The target is a bacterial DUF1844 domain-containing protein.

Target sequence: MDAAVGDDSLRGAGRRPLDFSTFLISLGTSALVQLGEAPDPTTGGQMTADITGARQTIDLLGIIEEKTRGNLSESEDALLKNLLRDLRLRAIQGNRQEQ

Starting nanobody, numbered sequentially along the chain: QVQLQESGGGLVQPGGSLRLSCAASGLTSRINAMGWFRQAPGKEREFVAMIIFIGGFTDYADSVKGRFTISRDNGKNTVYLQMDSLKPEDTAVYYCAASVIVPPNLDQESDYDSWGQGTQVTVSS

The two are predicted to dock like this:
Amino acid sequence: MDAAVGDDSLRGAGRRPLDFSTFLISLGTSALVQLGEAPDPTTGGQMTADITGARQTIDLLGIIEEKTRGNLSESEDALLKNLLRDLRLRAIQGNRQEQ
Amino acid sequence: QVQLQESGGGLVQPGGSLRLSCAASGLTSRINAMGWFRQAPGKEREFVAMIIFIGGFTDYADSVKGRFTISRDNGKNTVYLQMDSLKPEDTAVYYCAASVIVPPNLDQESDYDSWGQGTQVTVSS
């Protein structure tokens, strides 16, 4: 990863190389799309929610938290914790829309 | 569908501070990220700062890091750009942008779906 910092060949995908924070955001974005809360960029539209898929993605972020415990920077740790909290709340609220 | 309204621009001395605001209206429930860009005369529009609503992730252009702070009004679709230790090089039209998509990097114009009309910031003695 460090060797790719500033590499112009990666600018078509974004200005910065993939790091752990952008990886976490990508997973969080996938969960948002699966929750029906963001359009799927690959289809250009709002998609029908896939709540089972969203839970799987959120569970994956939980596994990542467990496997990386004690090995994250303060900013990485805060991001992962905030993502999990926010996504789990949204998944619960999605289930409760049947209220 | 989303309309963005910037405010807070003006004339300020070097070393001074300004706070820009961006209020979103219209179909705002789908906004997942907001950011600020700026454009000086004769230059391309450049990234300044962004905030992703889920998780609260923020990032900044290197030229403003440590001097500018993006923040979000709690429970609303209003963001702020606090600009401290302003330099003449910060003189530009500042544009607010919003996105319904959350790609891994929100530092390019093409990452945003909606744009404000801009507010002028002039830093001069």

All structures here are models, and every gain, loss or tie in binding is computed rather than measured.

What does N32D+N105G do to the strength of the complex?

Result: It is predicted to weaken it greatly, so the starting nanobody remains the template, the best design so far. The binder's Asn32, in CDR1, hydrogen-bonds to the backbone of target Glu37, while its Asn105, in CDR3, grazes target Arg15 and Arg16. The edited binder cannot be placed reliably. An aspartate near Glu37 may be repelled, but neither edit can be singled out.

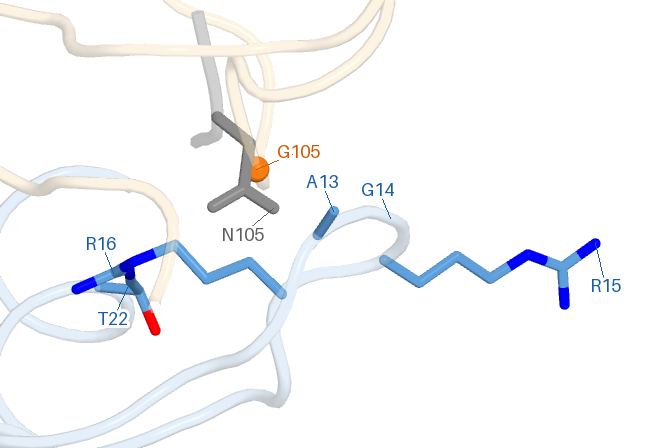
N105G near target Arg15 and Arg16, with the old side chain gray, the new one orange and target residues blue. Throughout, dashed lines are the polar contacts of just the one model drawn; the text goes by what most predictions agree on, which may be fewer bonds.

With F57G, is binding to the target tightened or loosened?

Result: Much loosened, the prediction says. The binder's Phe57, in CDR2, lies against target Ser21, Ile25 and Leu79. Glycine removes the whole ring, and no dependable binding arrangement emerges, suggesting that this largely hydrophobic patch needs covering.

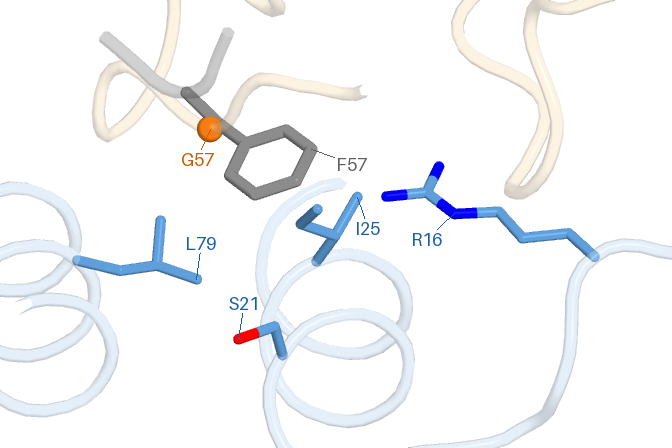
F57G beside target Ser21, Ile25 and Leu79.

How does G55S change binding to the target?

Result: It severely erodes predicted binding. The backbone of the binder's Gly55, in CDR2, hydrogen-bonds to target Asp86; with serine, the binder's placement becomes uncertain. There may be no room for a side chain, or the loop may need a backbone shape that glycine adopts most easily.

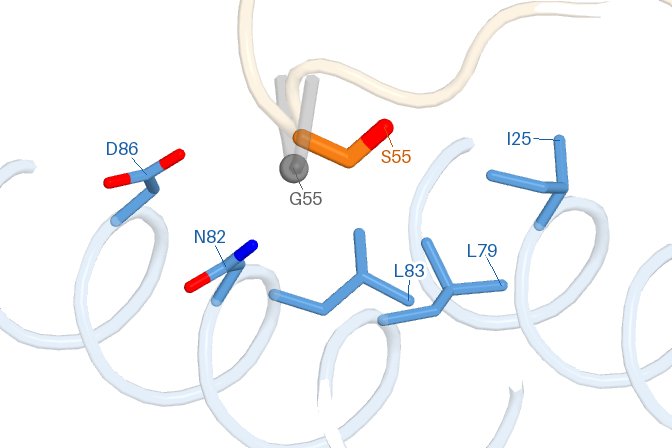
G55S laid onto the template's pose, near target Asn82, Leu83 and Asp86.

What would you expect I54W+Q108T to do to the strength of binding, if anything?

Result: The expectation is a large loss. The binder's Ile54, in CDR2, nestles among target Leu32, Leu83, Asp86, Leu87 and Arg90, whereas Gln108, in CDR3, only brushes target Arg15. The design yields no trustworthy complex. Tryptophan crowding the pocket is a plausible cause, though the edits are not separated.

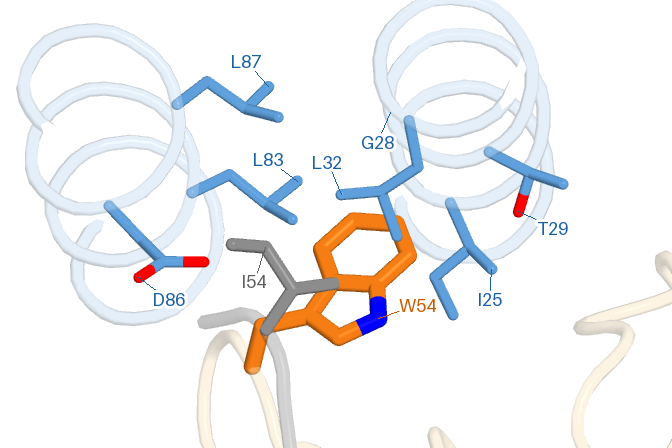
I54W among target Leu32, Leu83, Asp86 and Leu87.

Could you say whether V100I is a favourable change for binding the target?

Result: It is predicted to be neutral, and the template stands. At binder position 100, in CDR3, valine and isoleucine both rest against target Pro39. The extra carbon finds no new partner.

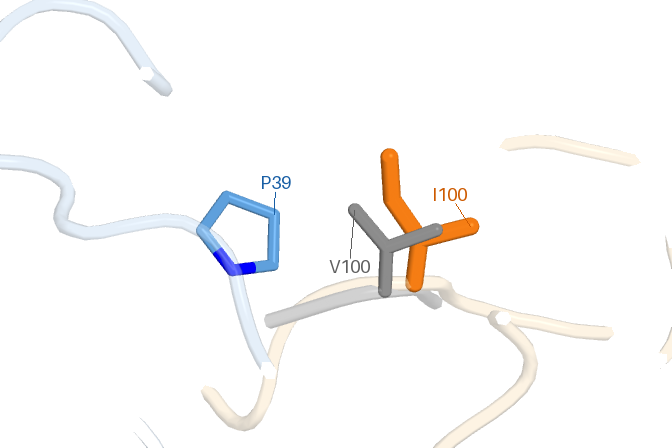
V100I next to target Pro39.

What does F57W do to the strength of the complex?

Result: Nothing notable in the prediction, so the template keeps Phe57. Tryptophan covers the same target Ser21, Ile25 and Leu79, suggesting that either aromatic ring serves. The binder's Asn32 gains contact with target Leu32, and its Asn105 a hydrogen bond to target Arg16, without a net benefit.

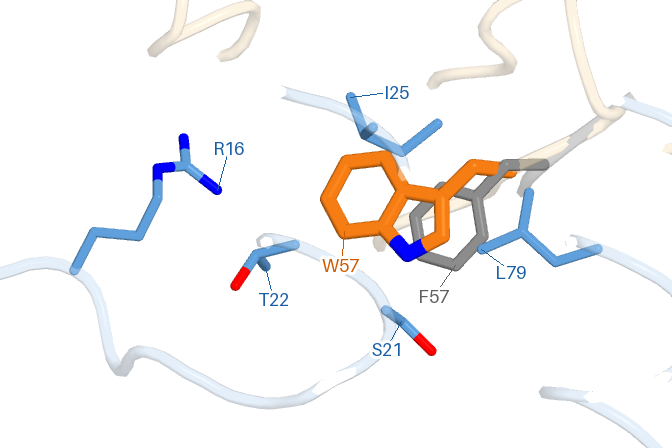
F57W beside target Ser21, Ile25 and Leu79.

With G55S+D59Y, is binding tightened or loosened?

Result: Sharply loosened, as modelled, with no settled position for the binder. Besides altering the glycine that bonds to target Asp86, this design removes the CDR2 aspartate that forms a salt bridge with target Arg16. G55S alone already does comparable harm, so little can be learned about tyrosine at 59.

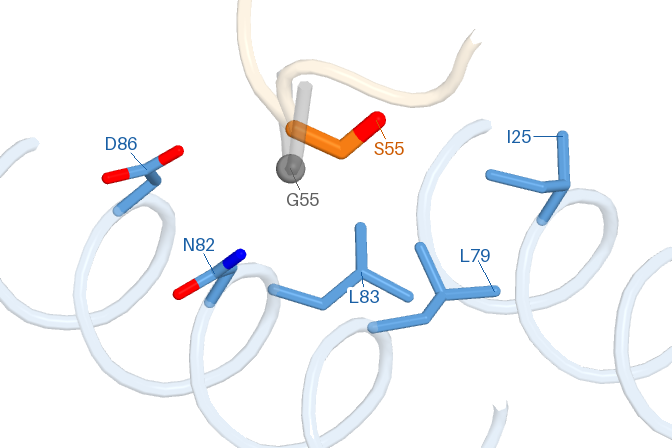
G55S laid onto the template's pose, near target Leu79, Asn82 and Asp86.

How does R30S change binding?

Result: It leaves predicted binding about as is, and is not carried forward. Neither arginine nor serine at binder position 30, in CDR1, holds a lasting contact with the target, which fits the indifference.

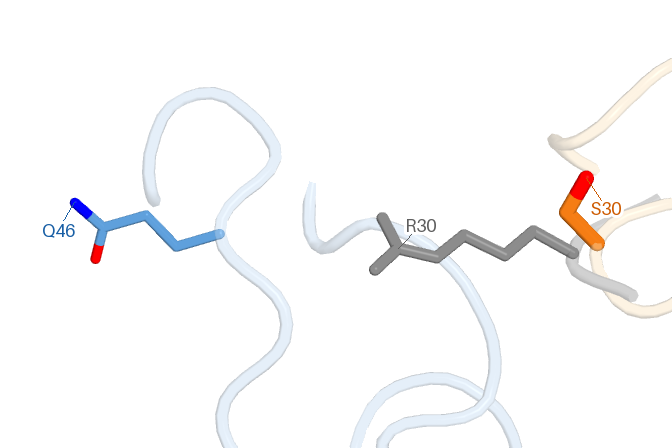
R30S with target Gln46.

What would you expect G55D+V102R to do to binding?

Result: Weaken it heavily, going by the prediction. The binder's Val102, in CDR3, touches target Thr29 and hydrogen-bonds to it through its backbone. The edits put a long, charged side chain there and an acid at binder position 55, next to target Asp86. No credible docking results, and either edit could be responsible.

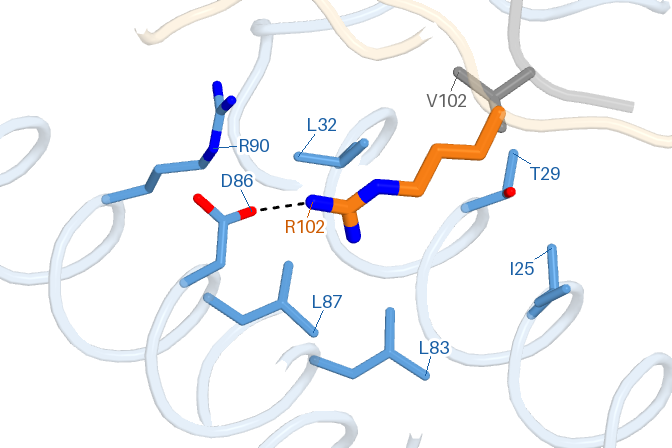
V102R near target Thr29, Leu32 and Asp86.

Is D59R+N105D a favourable change for binding the target?

Result: Yes, it is predicted to be favourable, and this design becomes the template. The binder's Asp105 now sits against target Arg15 and Arg16, which asparagine only skimmed, and forms a salt bridge with Arg15. Its Arg59 gives up the old salt bridge to target Arg16 and lies against that residue despite their like charges.

The binder also shifts: its Asn32 gains contact with target Leu32, while its Val102 loses packing against target Thr29. An acid suits the target's arginine pair, but the gain cannot be assigned to one edit.

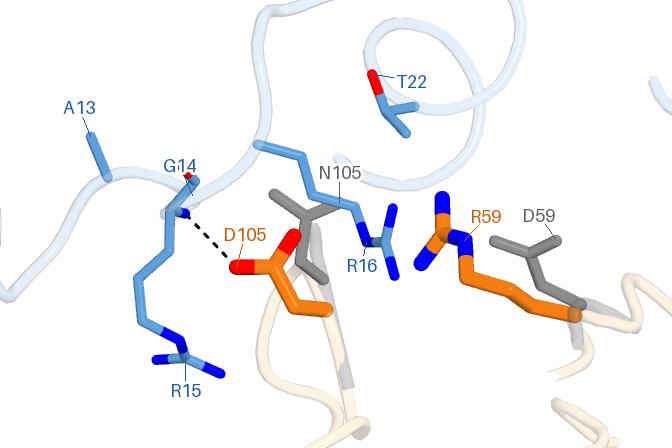
N105D and D59R near target Arg15, Arg16 and Thr22.

What does P103K do to the strength of the complex?

Result: It strengthens the modelled complex, and Lys103 joins the template. The binder's Pro103, in CDR3, has no stable target contact, and lysine only lightly meets target Ile25 and Thr29. The binder moves, however, bringing its Val102 back against target Thr29 and its Pro104 onto target Thr22 and Ile25.

Lost are the contacts of binder Arg30 with target Met47 and binder Arg59 with target Arg16, along with the salt bridge from binder Asp105 to target Arg15. Removing a rigid proline may let CDR3 settle against the helix, outweighing those losses.

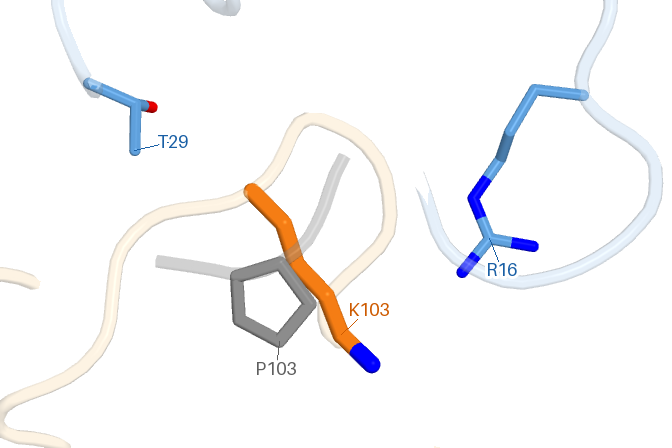
P103K with target Arg16 and Thr29.

With I54Y, is binding tightened or loosened?

Result: Greatly loosened, according to the model. The binder's Ile54 now fits among target Gly28, Leu32, Leu83, Asp86 and Arg90. Tyrosine keeps the first three, reaches target Leu87, and hydrogen-bonds to target Thr29 and the backbone of Ile25 and Thr29, but loses Asp86 and Arg90. The new bonds apparently cannot pay for putting a bulky, polar-tipped ring in a site suited to a compact hydrophobic group.

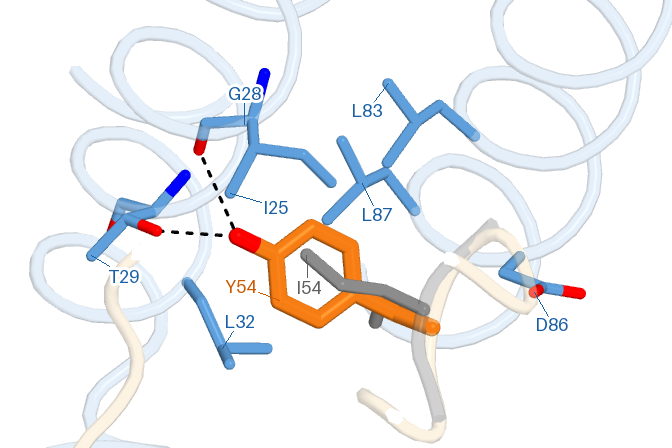
I54Y among target Ile25, Gly28, Thr29, Leu32 and Leu83.

How does I31L change binding?

Result: It boosts predicted binding and enters the template. Neither side chain at binder position 31, in CDR1, keeps a contact with the target. Elsewhere, the binder's Pro104 trades target Thr22 for Ser26. The effect may be indirect, through loop shape; the contacts do not really explain it.

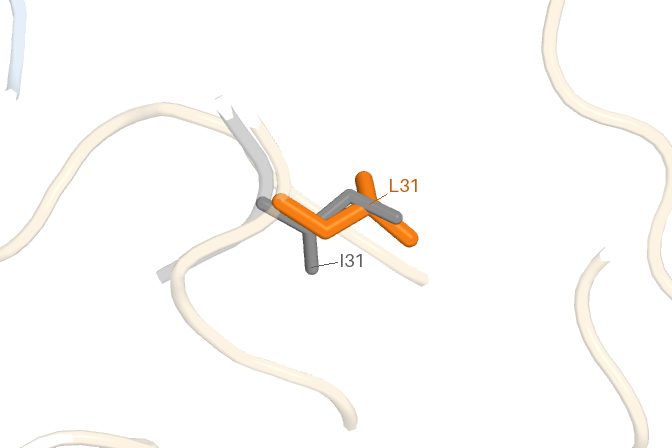
I31L, with no target residue close enough to be drawn.

What would you expect I52N+G55P to do to binding?

Result: A steep drop is predicted, and the binder finds no convincing placement. Its Ile52, in CDR2, leans on target Ile25, a hydrophobic partner poorly matched to asparagine. Proline at binder position 55 restricts the backbone and lacks the amide hydrogen that glycine can offer target Asp86. Both could contribute.

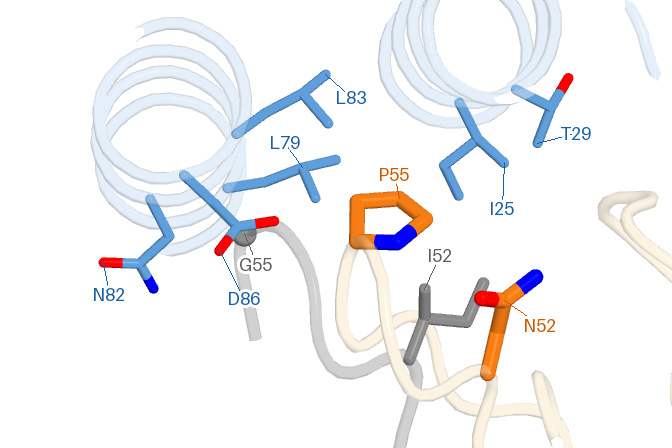
G55P and I52N near target Ile25, Leu83 and Asp86.

Could you say whether F57T+V102Y is favourable for binding?

Result: No, it is computed to be very unfavourable, and the complex cannot be modelled with confidence. Threonine replaces the binder's ring over target Ser21, Ile25 and Leu79, while tyrosine replaces the small valine against target Thr29 and Leu32. One may underfill its site and the other overfill it, but their shares are unknown.

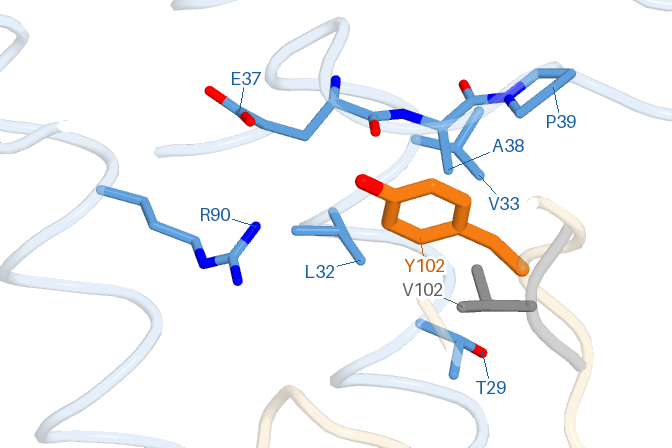
V102Y laid onto the template's pose, near target Thr29, Leu32 and Val33.

What does I54Y+V100L do to the strength of the complex?

Result: It weakens the predicted complex substantially. The binder's Tyr54 makes the same contacts as before, and its Leu100 meets target Pro39 as valine does. Binder Phe57 loses target Ser21, and binder Val102 loses target Thr29 and Leu32, although binder Arg59 and Pro104 regain target Arg16 and Thr22, respectively. I54Y is very costly alone, so leucine need not be at fault.

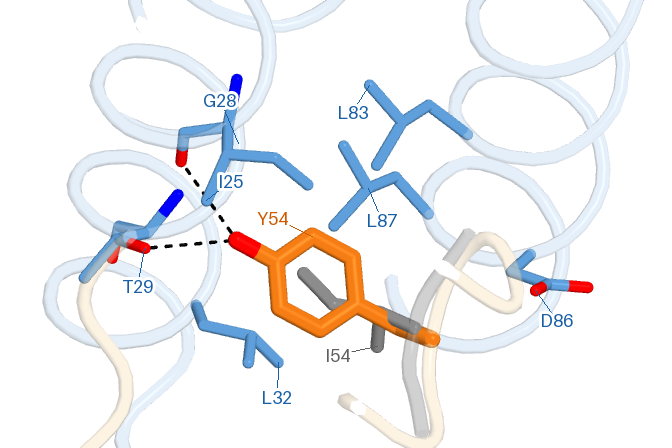
I54Y among target Gly28, Thr29, Leu32, Leu83 and Leu87.

With N32Q+F57V, is binding tightened or loosened?

Result: Far looser, in the prediction. The binder's Gln32 keeps the hydrogen bond to the backbone of target Glu37 but loses target Leu32. Its Val57 holds target Ile25 without reaching Ser21 or Leu79. Binder Ile52 also leaves target Ile25, and binder Ile54 exchanges target Gly28 for Leu87. Thinner hydrophobic coverage is a likely explanation, though neither edit is isolated.

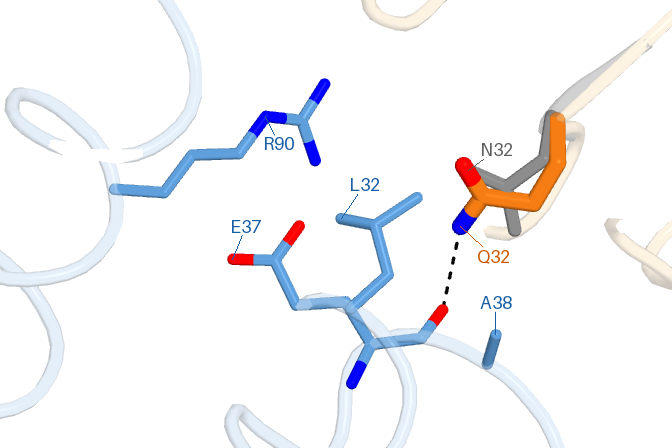
N32Q near target Leu32 and Glu37, with the old binder laid onto the new pose.

How does V102I change binding?

Result: It erodes modelled binding by a wide margin. Isoleucine at binder position 102 touches target Thr29 and Leu32 just as valine does, but the binder shifts and its Pro104 picks up target Thr22. The contacts do not account for the loss; the site may be too snug for an extra carbon.

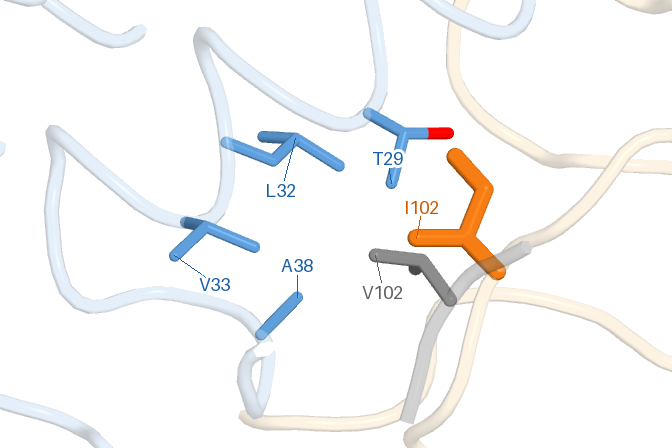
V102I beside target Thr29, Leu32 and Val33.

What would you expect F57R+V100Y to do to binding?

Result: It is expected to weaken it considerably. The binder's Arg57 retains target Ile25 but loses Ser21 and Leu79, while its Tyr100 still rests on target Pro39. The backbone of binder Gly55 gains a hydrogen bond to target Asn82, and binder Pro104 swaps target Ser26 for Thr22. A charged chain is probably a poor substitute for the ring at 57, although Tyr100 may share the blame.

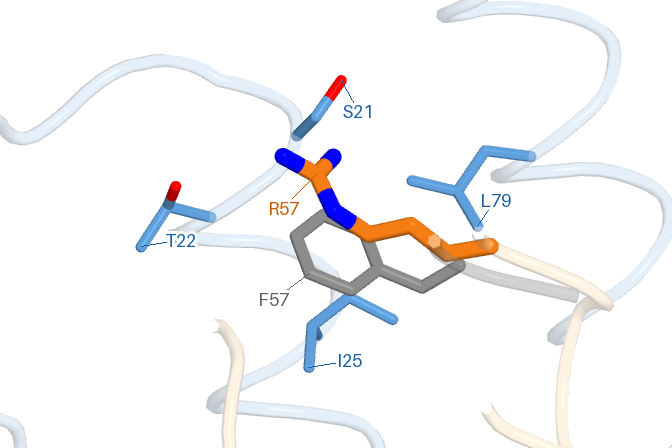
F57R beside target Ser21, Ile25 and Leu79.

Which design comes out best overall?

The template carrying I31L+D59R+P103K+N105D, which is predicted to bind far better than the starting nanobody, with a confidently modelled interface. In this model, binder Arg59 hydrogen-bonds to target Thr22, and binder Ile101 joins Val100 against target Pro39.

Final sequence: QVQLQESGGGLVQPGGSLRLSCAASGLTSRLNAMGWFRQAPGKEREFVAMIIFIGGFTRYADSVKGRFTISRDNGKNTVYLQMDSLKPEDTAVYYCAASVIVKPDLDQESDYDSWGQGTQVTVSS

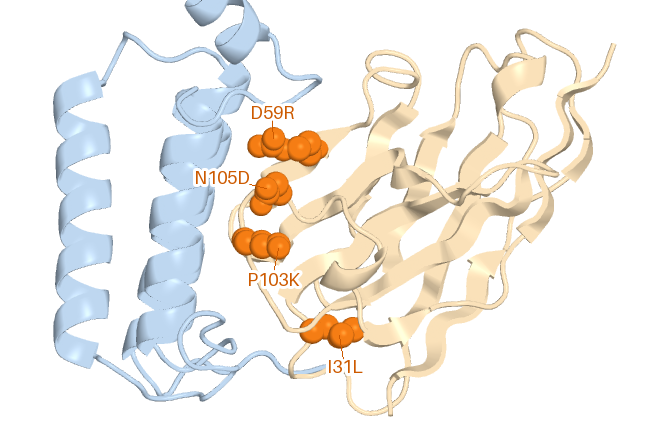
The whole final complex, with the target pale blue, the binder pale orange and side chains that differ from the start as orange spheres.

What does this target want from a binder?

The predictions favour close-fitting hydrophobic cover of its helices. In the binder's CDR2, that means isoleucine at 54 between target Leu32 and Leu83, glycine at 55 for the backbone bond to target Asp86, and an aromatic ring at 57 over target Ser21, Ile25 and Leu79. Binder Ile52 adds contact with target Ile25, and in CDR1, Asn32 bonds to the backbone of target Glu37.

In CDR3, they favour valine at 102 against target Thr29 and Leu32, Pro104 against target Ile25 and Ser26, and valine or isoleucine at 100 beside target Pro39. The predicted gains come from around this core: Leu31, Lys103, and Arg59 paired with Asp105.

The models argue against bulky rings at binder position 54, replacing Gly55, small or charged residues at 57, and enlarging Val102, though several of those substitutions appear only alongside another edit. Extra hydrogen bonds do not appear to make up for a poor fit.